# Side-chain swaps in an antibody against HipA N-terminal subdomain 1

The surface this antibody covers is a set of strands bordered by loops and a short helical stretch, with charged and hydrophobic side chains close together. It belongs to a bacterial HipA N-terminal subdomain 1 domain-containing protein.

Target sequence: MKPLVAEVYYNEQLAGILRRSESQFSFRYTADYVSSSLPPISLTLPKREGAFVSPVLFSFFFGLLAEGVAKDIQCRELKIDEQDDMLRLVKTAYSETIGAVTIREIPAV

Starting antibody Fv: VH: QVQLVQSGAEVKKPGASVKVSCKAFGYTFTRYIMHWVRQAPGQGLEWVGWIPPLGGVAKYAQKFQGRVTMTRDTSISTAYMELSRLRSDDTAVYYCARFNEGLDADGLDVWGQGTMVTVSS VL: DIQMTQSPSSVSASVGDRVTIACRASQDVAFLLNWYQQRPGKAPQLLIYAASSLLSGVPSRFSGSGSGTDFTLTINSLQPEDFATYYCQQDLNSPFTFGGGTKLEIK

Here is the predicted structure of the unmutated complex.
Amino acid sequence: MKPLVAEVYYNEQLAGILRRSESQFSFRYTADYVSSSLPPISLTLPKREGAFVSPVLFSFFFGLLAEGVAKDIQCRELKIDEQDDMLRLVKTAYSETIGAVTIREIPAV
Amino acid sequence: QVQLVQSGAEVKKPGASVKVSCKAFGYTFTRYIMHWVRQAPGQGLEWVGWIPPLGGVAKYAQKFQGRVTMTRDTSISTAYMELSRLRSDDTAVYYCARFNEGLDADGLDVWGQGTMVTVSS
Amino acid sequence: DIQMTQSPSSVSASVGDRVTIACRASQDVAFLLNWYQQRPGKAPQLLIYAASSLLSGVPSRFSGSGSGTDFTLTINSLQPEDFATYYCQQDLNSPFTFGGGTKLEIK
Repeated sequence: MKPLVAEVYYNEQLAGILRRSESQFSFRYTADYVSSSLPPISLTLPKREGAFVSPVLFSFFFGLLAEGVAKDIQCRELKIDEQDDMLRLVKTAYSETIGAVTIREIPAV
Repeated sequence: QVQLVQSGAEVKKPGASVKVSCKAFGYTFTRYIMHWVRQAPGQGLEWVGWIPPLGGVAKYAQKFQGRVTMTRDTSISTAYMELSRLRSDDTAVYYCARFNEGLDADGLDVWGQGTMVTVSS
Repeated sequence: DIQMTQSPSSVSASVGDRVTIACRASQDVAFLLNWYQQRPGKAPQLLIYAASSLLSGVPSRFSGSGSGTDFTLTINSLQPEDFATYYCQQDLNSPFTFGGGTKLEIK
């Protein structure tokens, strides 16, 4: 899979960086966010220093993805493999997700 | 240009303390963690600790716990490392380094020039 | 703490040679491994982050590979400026430990 990097926001505050490399995932809160009074983006991702790593997209982020017919429409219109969960996430979660969290893809240079 | 400038070399006796400063230029000091790394003469790099840019609690390698204190003054964009109860094996060059956790890097991308601390009787 | 072991501790090579430096972590660090170059008398400089990503301005003769516990830095067609000491560092959790270094010397 291609590497992907995304900024993760809580409301308008940058919370952390989500990365995919070699079909593995990492998430790391920014130092500012860990130091703040803002809540963790998920109870499964408590605020702490250091990275979380997983061989699959973290369940919180997977939960932001569309399902059923909406999934089918998005994947068709954006020409996305519906099995590529991270690509779906970065292409569709830049606005209005469930709750306060949004995702902004950073283009590769 | 992004730059870290450290205070000058220090010579200390065993049992004394030293405080090294690290002033940041050319970037928003409050957005990046500052790490401290030391290198004894002819030896490798040893991680000492880090301090979050705002409000957070510094974290230290276990061997320095209780002897090292890392602080910052955001009004002058300066980080500090103080090491107490110095021993001869604390003789080393001490580096500050900025941790860039952004999208263009994920590591210690800017280093100070180093501060030689010599502990001798 | 995660222990980082580099091999070899030193290597002699000639300009134009290909050199490979190994780094092993005591536990799985995924892709969270960085490589630094330190020229004599200078501060270290970041070369590679996330196992294989070159920092902007680093020559393409440098490459990194590996994941999990076993990582490699490769330098193709050595140049005079490449004679330095190289360090790996895990970037998973504090303490953010370094390898012992590999000194690359001119033959």

All structures and outcomes here are computed rather than measured. Binder residues are labelled heavy or light, and numbering is sequential along each chain. Each variant is built on, and compared with, the best design so far, and its swaps carry forward only where stated.

## Light Ser94→Ile

Does light Ser94→Ile leave binding better or worse? Neither; predicted binding is about equal.

In CDR-L3, serine only grazes target Glu49, whereas isoleucine rests against it. Light Asn93 gains a hydrogen bond to target Arg48, but heavy Lys59 loses its packing with target Glu49, so the changes may cancel.

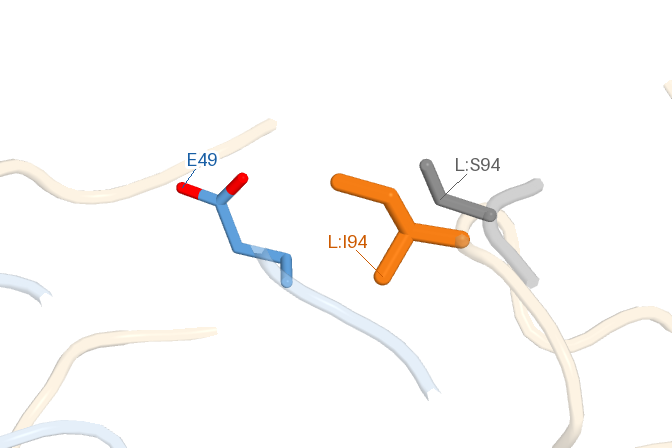
Light Ser94→Ile beside target Glu49, with the old side chain gray, the new one orange and target residues blue. Only one of the repeated predictions is pictured each time, with dashes for its possible hydrogen bonds; the description keeps to bonds found in a majority of the models.

## Light Phe31→Thr

How does light Phe31→Thr change affinity? It is predicted to lower it sharply.

This CDR-L1 ring lies across target Arg19, Ser21, Gln24, Phe25 and Ser26. With threonine, the complex cannot be modelled reliably. A small polar side chain probably cannot replace such broad coverage of the strands.

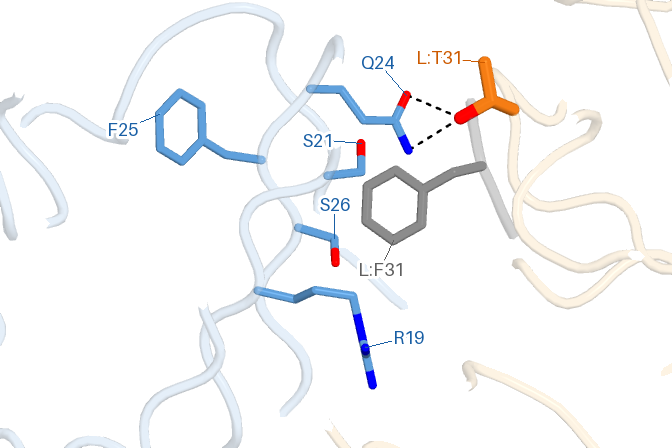
Light Phe31→Thr with target Arg19, Ser21, Gln24, Phe25 and Ser26.

## Heavy Asp106→Gln

How is binding affected by heavy Asp106→Gln? Hardly at all, by prediction.

The CDR-H3 aspartate forms salt bridges with target Arg19 and Arg28. Glutamine gives these up but still lies against target Arg19 and hydrogen-bonds to it, suggesting that the negative charge is dispensable.

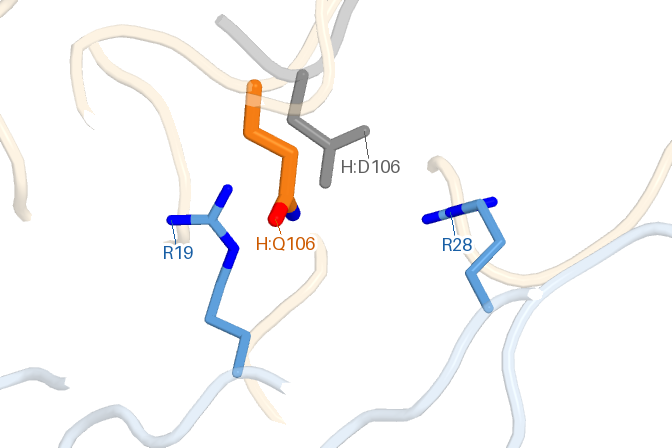
Heavy Asp106→Gln with target Arg19 and Arg28.

## Light Ala30→Gln

Does light Ala30→Gln improve affinity? No, predicted affinity drops steeply.

The CDR-L1 alanine sits against target Val53, and the glutamine variant has no trustworthy placement on the target. A long polar side chain may not fit where a methyl group does.

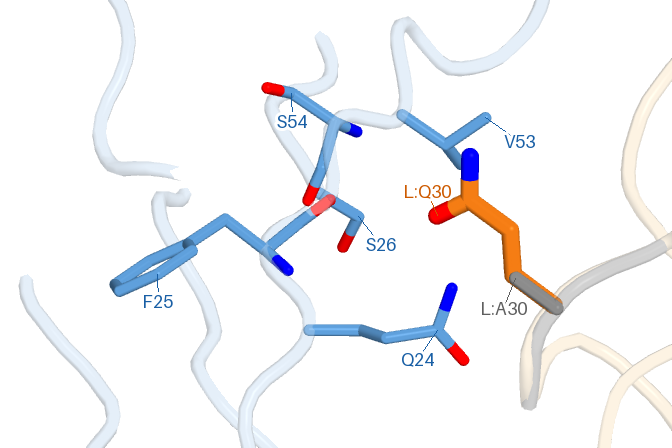
Light Ala30→Gln, laid onto the earlier design's pose, with target Gln24, Phe25, Ser26, Val53 and Ser54.

## Heavy Gly55→Lys

Is binding better or worse with heavy Gly55→Lys? It is predicted to be better, and the swap is kept.

In CDR-H2, glycine just brushes target Ser35, and lysine makes no lasting contact in this variant. The contacts do not explain the gain.

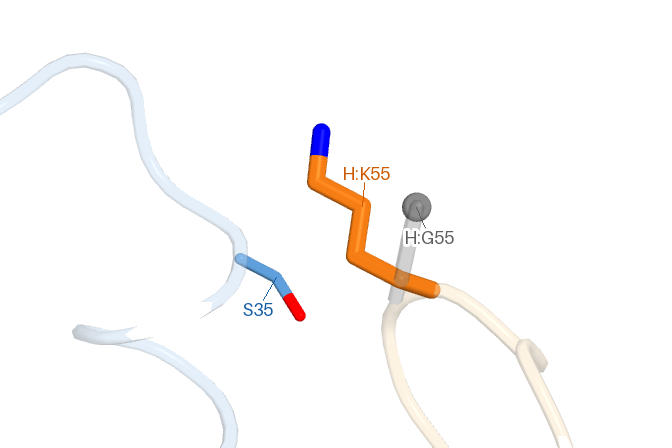
Heavy Gly55→Lys with target Ser35.

## Heavy Leu103→Tyr

What does heavy Leu103→Tyr do to affinity? It leaves the expected affinity about unchanged.

The CDR-H3 leucine leans on target Val5, while tyrosine leans on target Ile106. One hydrophobic contact seems to stand in for another.

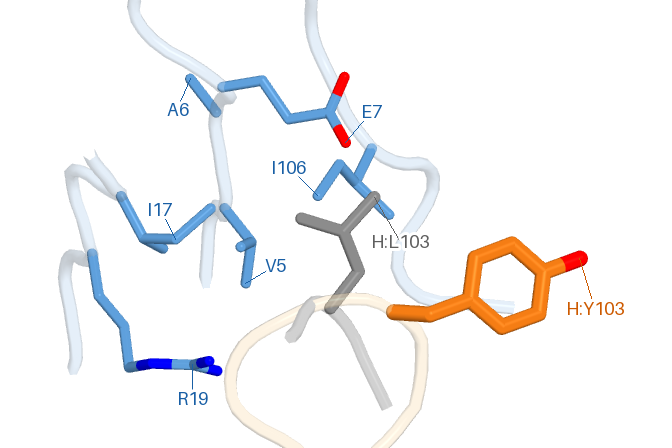
Heavy Leu103→Tyr with target Val5, Ala6, Glu7, Ile17, Arg19 and Ile106.

## Heavy Leu54→Ile

How does binding respond to heavy Leu54→Ile? Modelled binding scarcely moves.

Isoleucine settles against target Asp32, which the CDR-H2 leucine only skims. Bringing a hydrocarbon closer to this charged helix residue apparently adds little.

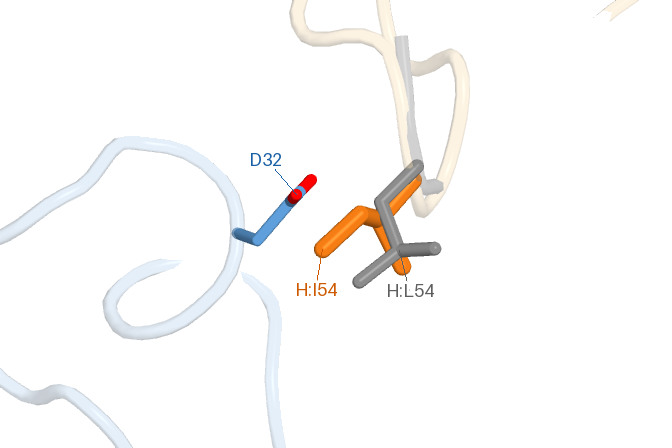
Heavy Leu54→Ile with target Asp32, the old binder laid onto the new pose.

## Light Phe96→Tyr

Does light Phe96→Tyr raise affinity? Yes, predicted affinity improves, and the swap carries forward.

The CDR-L3 phenylalanine hardly reaches target Arg28. Tyrosine adds a hydroxyl and hydrogen-bonds to target Arg28 and Glu49, though heavy Lys59 stops packing against the latter. This charged patch may prefer a polar group to a bare hydrophobic ring.

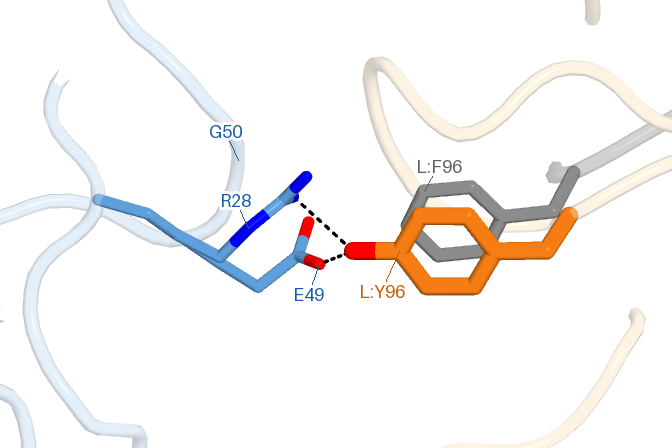
Light Phe96→Tyr with target Arg28, Glu49 and Gly50.

## Heavy Arg31→Lys

Does heavy Arg31→Lys strengthen or weaken binding? Neither; computed binding is much the same.

The CDR-H1 arginine forms a salt bridge with target Glu7, while lysine finds no stable partner. Heavy Lys55 also loses a backbone hydrogen bond to target Asp32, and light Leu32 gains contact with target Ser26. The salt bridge appears inessential.

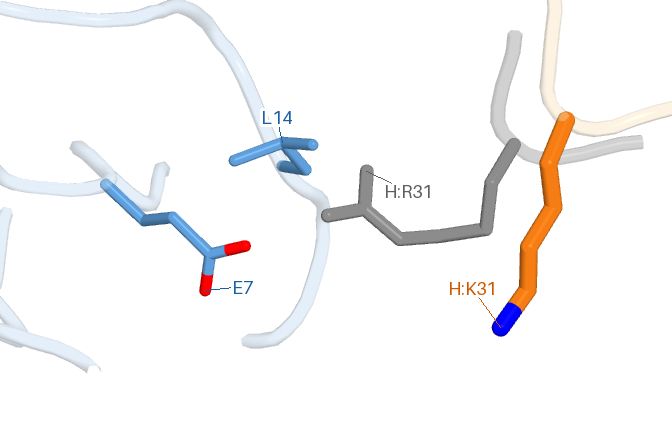
Heavy Arg31→Lys with target Glu7 and Leu14.

## Heavy Asp106→Leu

How does heavy Asp106→Leu change affinity? It is predicted to raise it, and the swap is kept.

Leucine loses aspartate's salt bridge to target Arg19 but still packs against that residue. Since glutamine makes little difference here, removing the charge seems insufficient. A hydrophobic side chain may better suit the arginine's hydrocarbon stem.

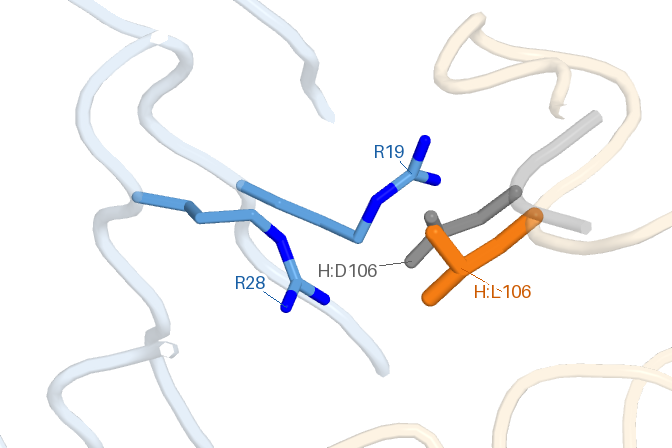
Heavy Asp106→Leu with target Arg19 and Arg28.

## Light Ala30→Val + light Ser53→Glu

How is binding affected by light Ala30→Val + light Ser53→Glu? Negatively, the prediction says.

Valine keeps alanine's contact with target Val53 and also meets target Gln24, which loses its hydrogen bond with light Ser67 in the framework. In CDR-L2, glutamate replaces a serine with no regular contact and puts negative charge near target Glu22. Crowding, repulsion or both could be responsible.

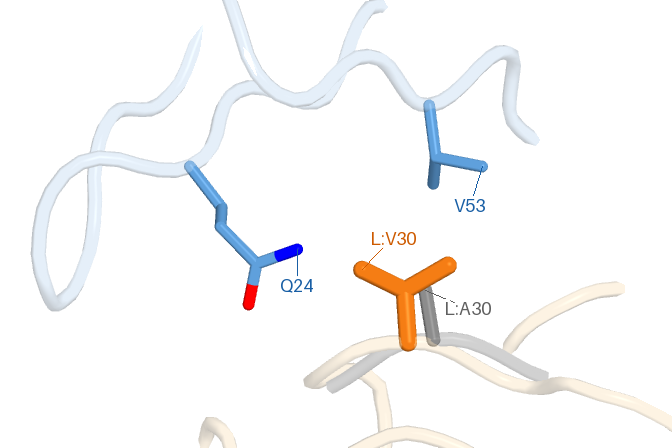
Light Ala30→Val with target Gln24 and Val53.

## Light Tyr96→Asn

Does light Tyr96→Asn improve affinity? No, predicted affinity holds steady.

Asparagine loses tyrosine's hydrogen bonds to target Arg28 and Glu49 and forms no persistent contact. Heavy Lys59 also loses its salt bridge to target Glu49. The contacts leave this tolerance unexplained.

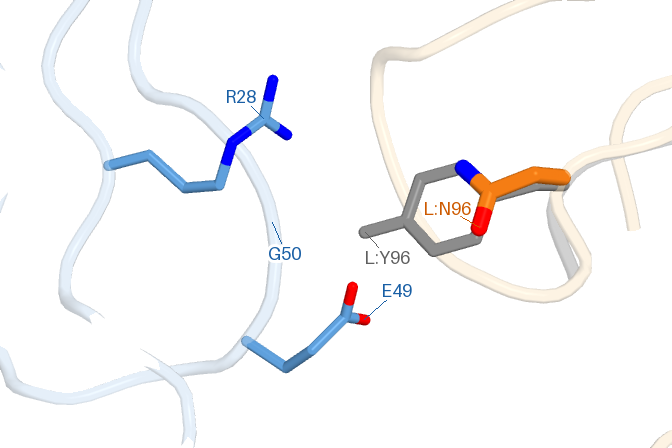
Light Tyr96→Asn with target Arg28, Glu49 and Gly50.

## Heavy Pro52→Ala + light Leu32→Tyr

Is binding better or worse with heavy Pro52→Ala + light Leu32→Tyr? Neither; modelled binding is about level.

In CDR-H2, proline rests on target Ala31, while alanine only brushes target Ala31 and Asp32. In CDR-L1, tyrosine keeps leucine's contact with target Val53, reaches target Ala51 and hydrogen-bonds to target Ser26.

Heavy Asp104 gains a hydrogen bond to the backbone of target Val109, and light Phe31 trades target Phe25 for Glu22. Light Ser67 loses its bond to target Gln24, and light Asp91 its salt bridge to target Arg28. Gains and losses may balance.

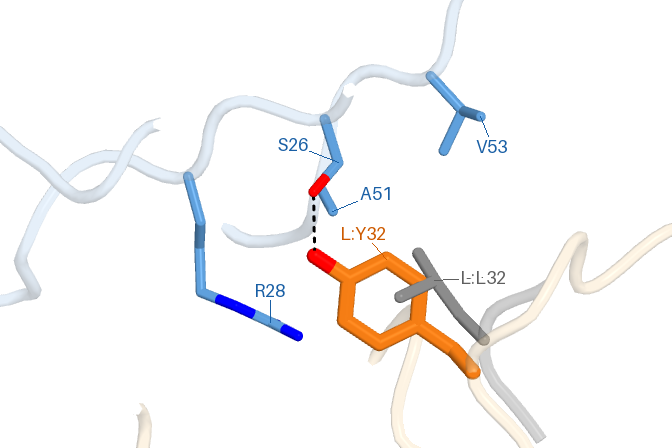
Light Leu32→Tyr with target Ser26, Arg28, Ala51 and Val53.

## Light Tyr96→His

What does light Tyr96→His do to affinity? It is expected to leave it about the same.

Histidine only grazes target Arg28 and Glu49, so tyrosine's hydrogen bonds to them again look optional. Elsewhere, heavy Asp104 gains a hydrogen bond to the backbone of target Val109, and light Leu32 slips off target Val53.

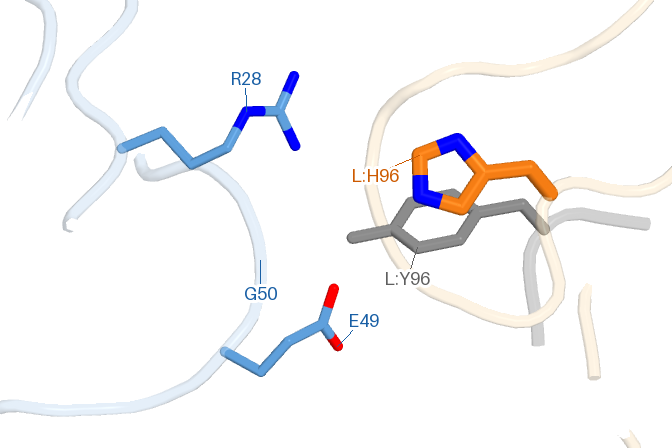
Light Tyr96→His with target Arg28, Glu49 and Gly50.

## Light Asp91→Leu

How does binding respond to light Asp91→Leu? Predicted binding hardly changes.

This CDR-L3 position loses its salt bridge with target Arg28 but keeps its backbone hydrogen bond to it. That bond needs no particular side chain, which may explain the tolerance.

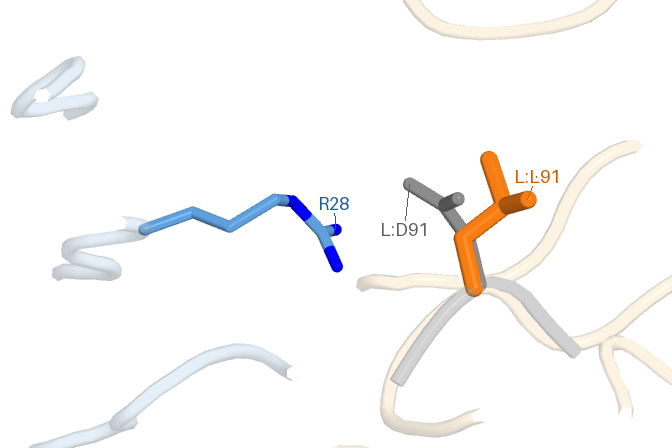
Light Asp91→Leu with target Arg28.

## Heavy Pro52→Ala + light Ser94→Asn

Does heavy Pro52→Ala + light Ser94→Asn raise affinity? Yes, computed affinity improves, and both swaps are kept.

Alanine again loosens the contact with target Ala31. Asparagine hydrogen-bonds to target Glu49 as serine does, losing the backbone bond but adding packing. Heavy Lys59 exchanges its salt bridge with that glutamate for packing. A closer fit there may help, but neither swap is tested alone.

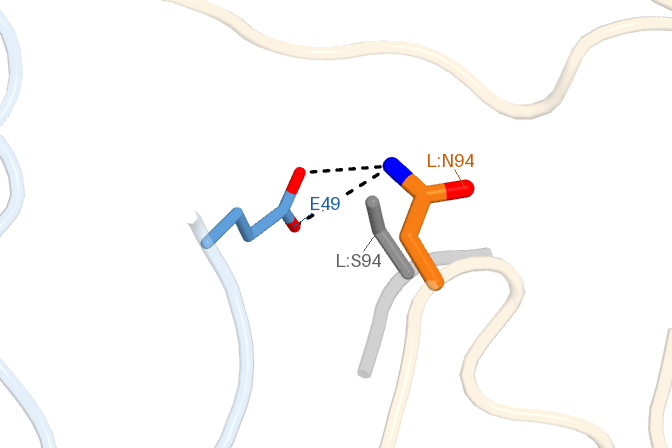
Light Ser94→Asn with target Glu49.

## Light Leu32→Val

Does light Leu32→Val leave binding better or worse? Worse, according to the prediction.

Leucine lies against target Ser26 and Val53, whereas valine makes only glancing contact with target Arg28 and Val53. It is probably too short to fill the space over the strands.

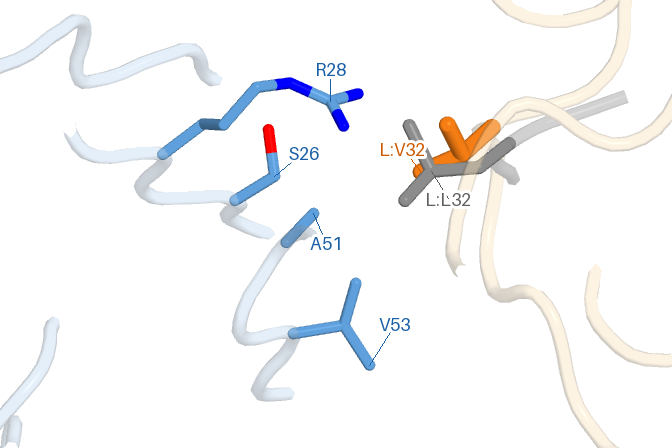
Light Leu32→Val with target Ser26, Arg28, Ala51 and Val53.

## The final design and what the target favors

The best design overall carries heavy Pro52→Ala + heavy Gly55→Lys + heavy Asp106→Leu + light Ser94→Asn + light Phe96→Tyr. It is predicted to bind far better than the start, with a confidently modelled interface.

Final sequence: VH: QVQLVQSGAEVKKPGASVKVSCKAFGYTFTRYIMHWVRQAPGQGLEWVGWIAPLKGVAKYAQKFQGRVTMTRDTSISTAYMELSRLRSDDTAVYYCARFNEGLDALGLDVWGQGTMVTVSS VL: DIQMTQSPSSVSASVGDRVTIACRASQDVAFLLNWYQQRPGKAPQLLIYAASSLLSGVPSRFSGSGSGTDFTLTINSLQPEDFATYYCQQDLNNPYTFGGGTKLEIK

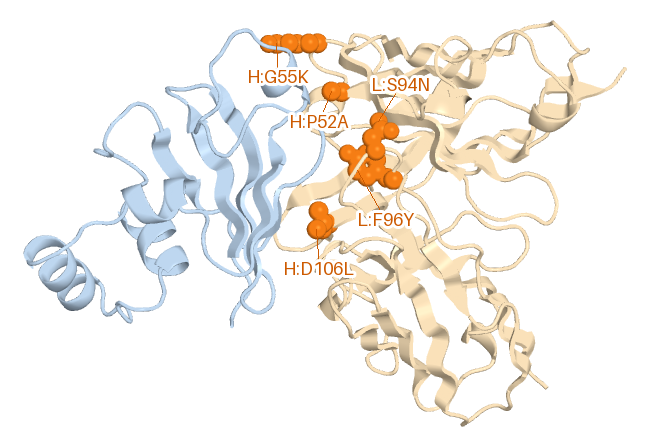
The whole final complex, with the target pale blue, the binder pale orange and side chains that differ from the start as orange spheres.

The predictions favor a close CDR-L1 fit over the target's strands: a small residue at light 30, a broad aromatic ring at light 31 and at least leucine's reach at light 32. They also favor a hydrophobic side chain at heavy 106 against target Arg19, and a polar group at light 96 near target Arg28 and Glu49. Lysine is preferred to glycine at heavy 55, where it meets target Asp32 in the final model. Light Asn94 and heavy Ala52 are supported only as a pair.

Salt bridges from heavy 31, heavy 106 and light 91 appear dispensable. The predictions argue against shrinking light 31 or 32, placing a long side chain at light 30 and, less certainly, bringing negative charge near target Glu22.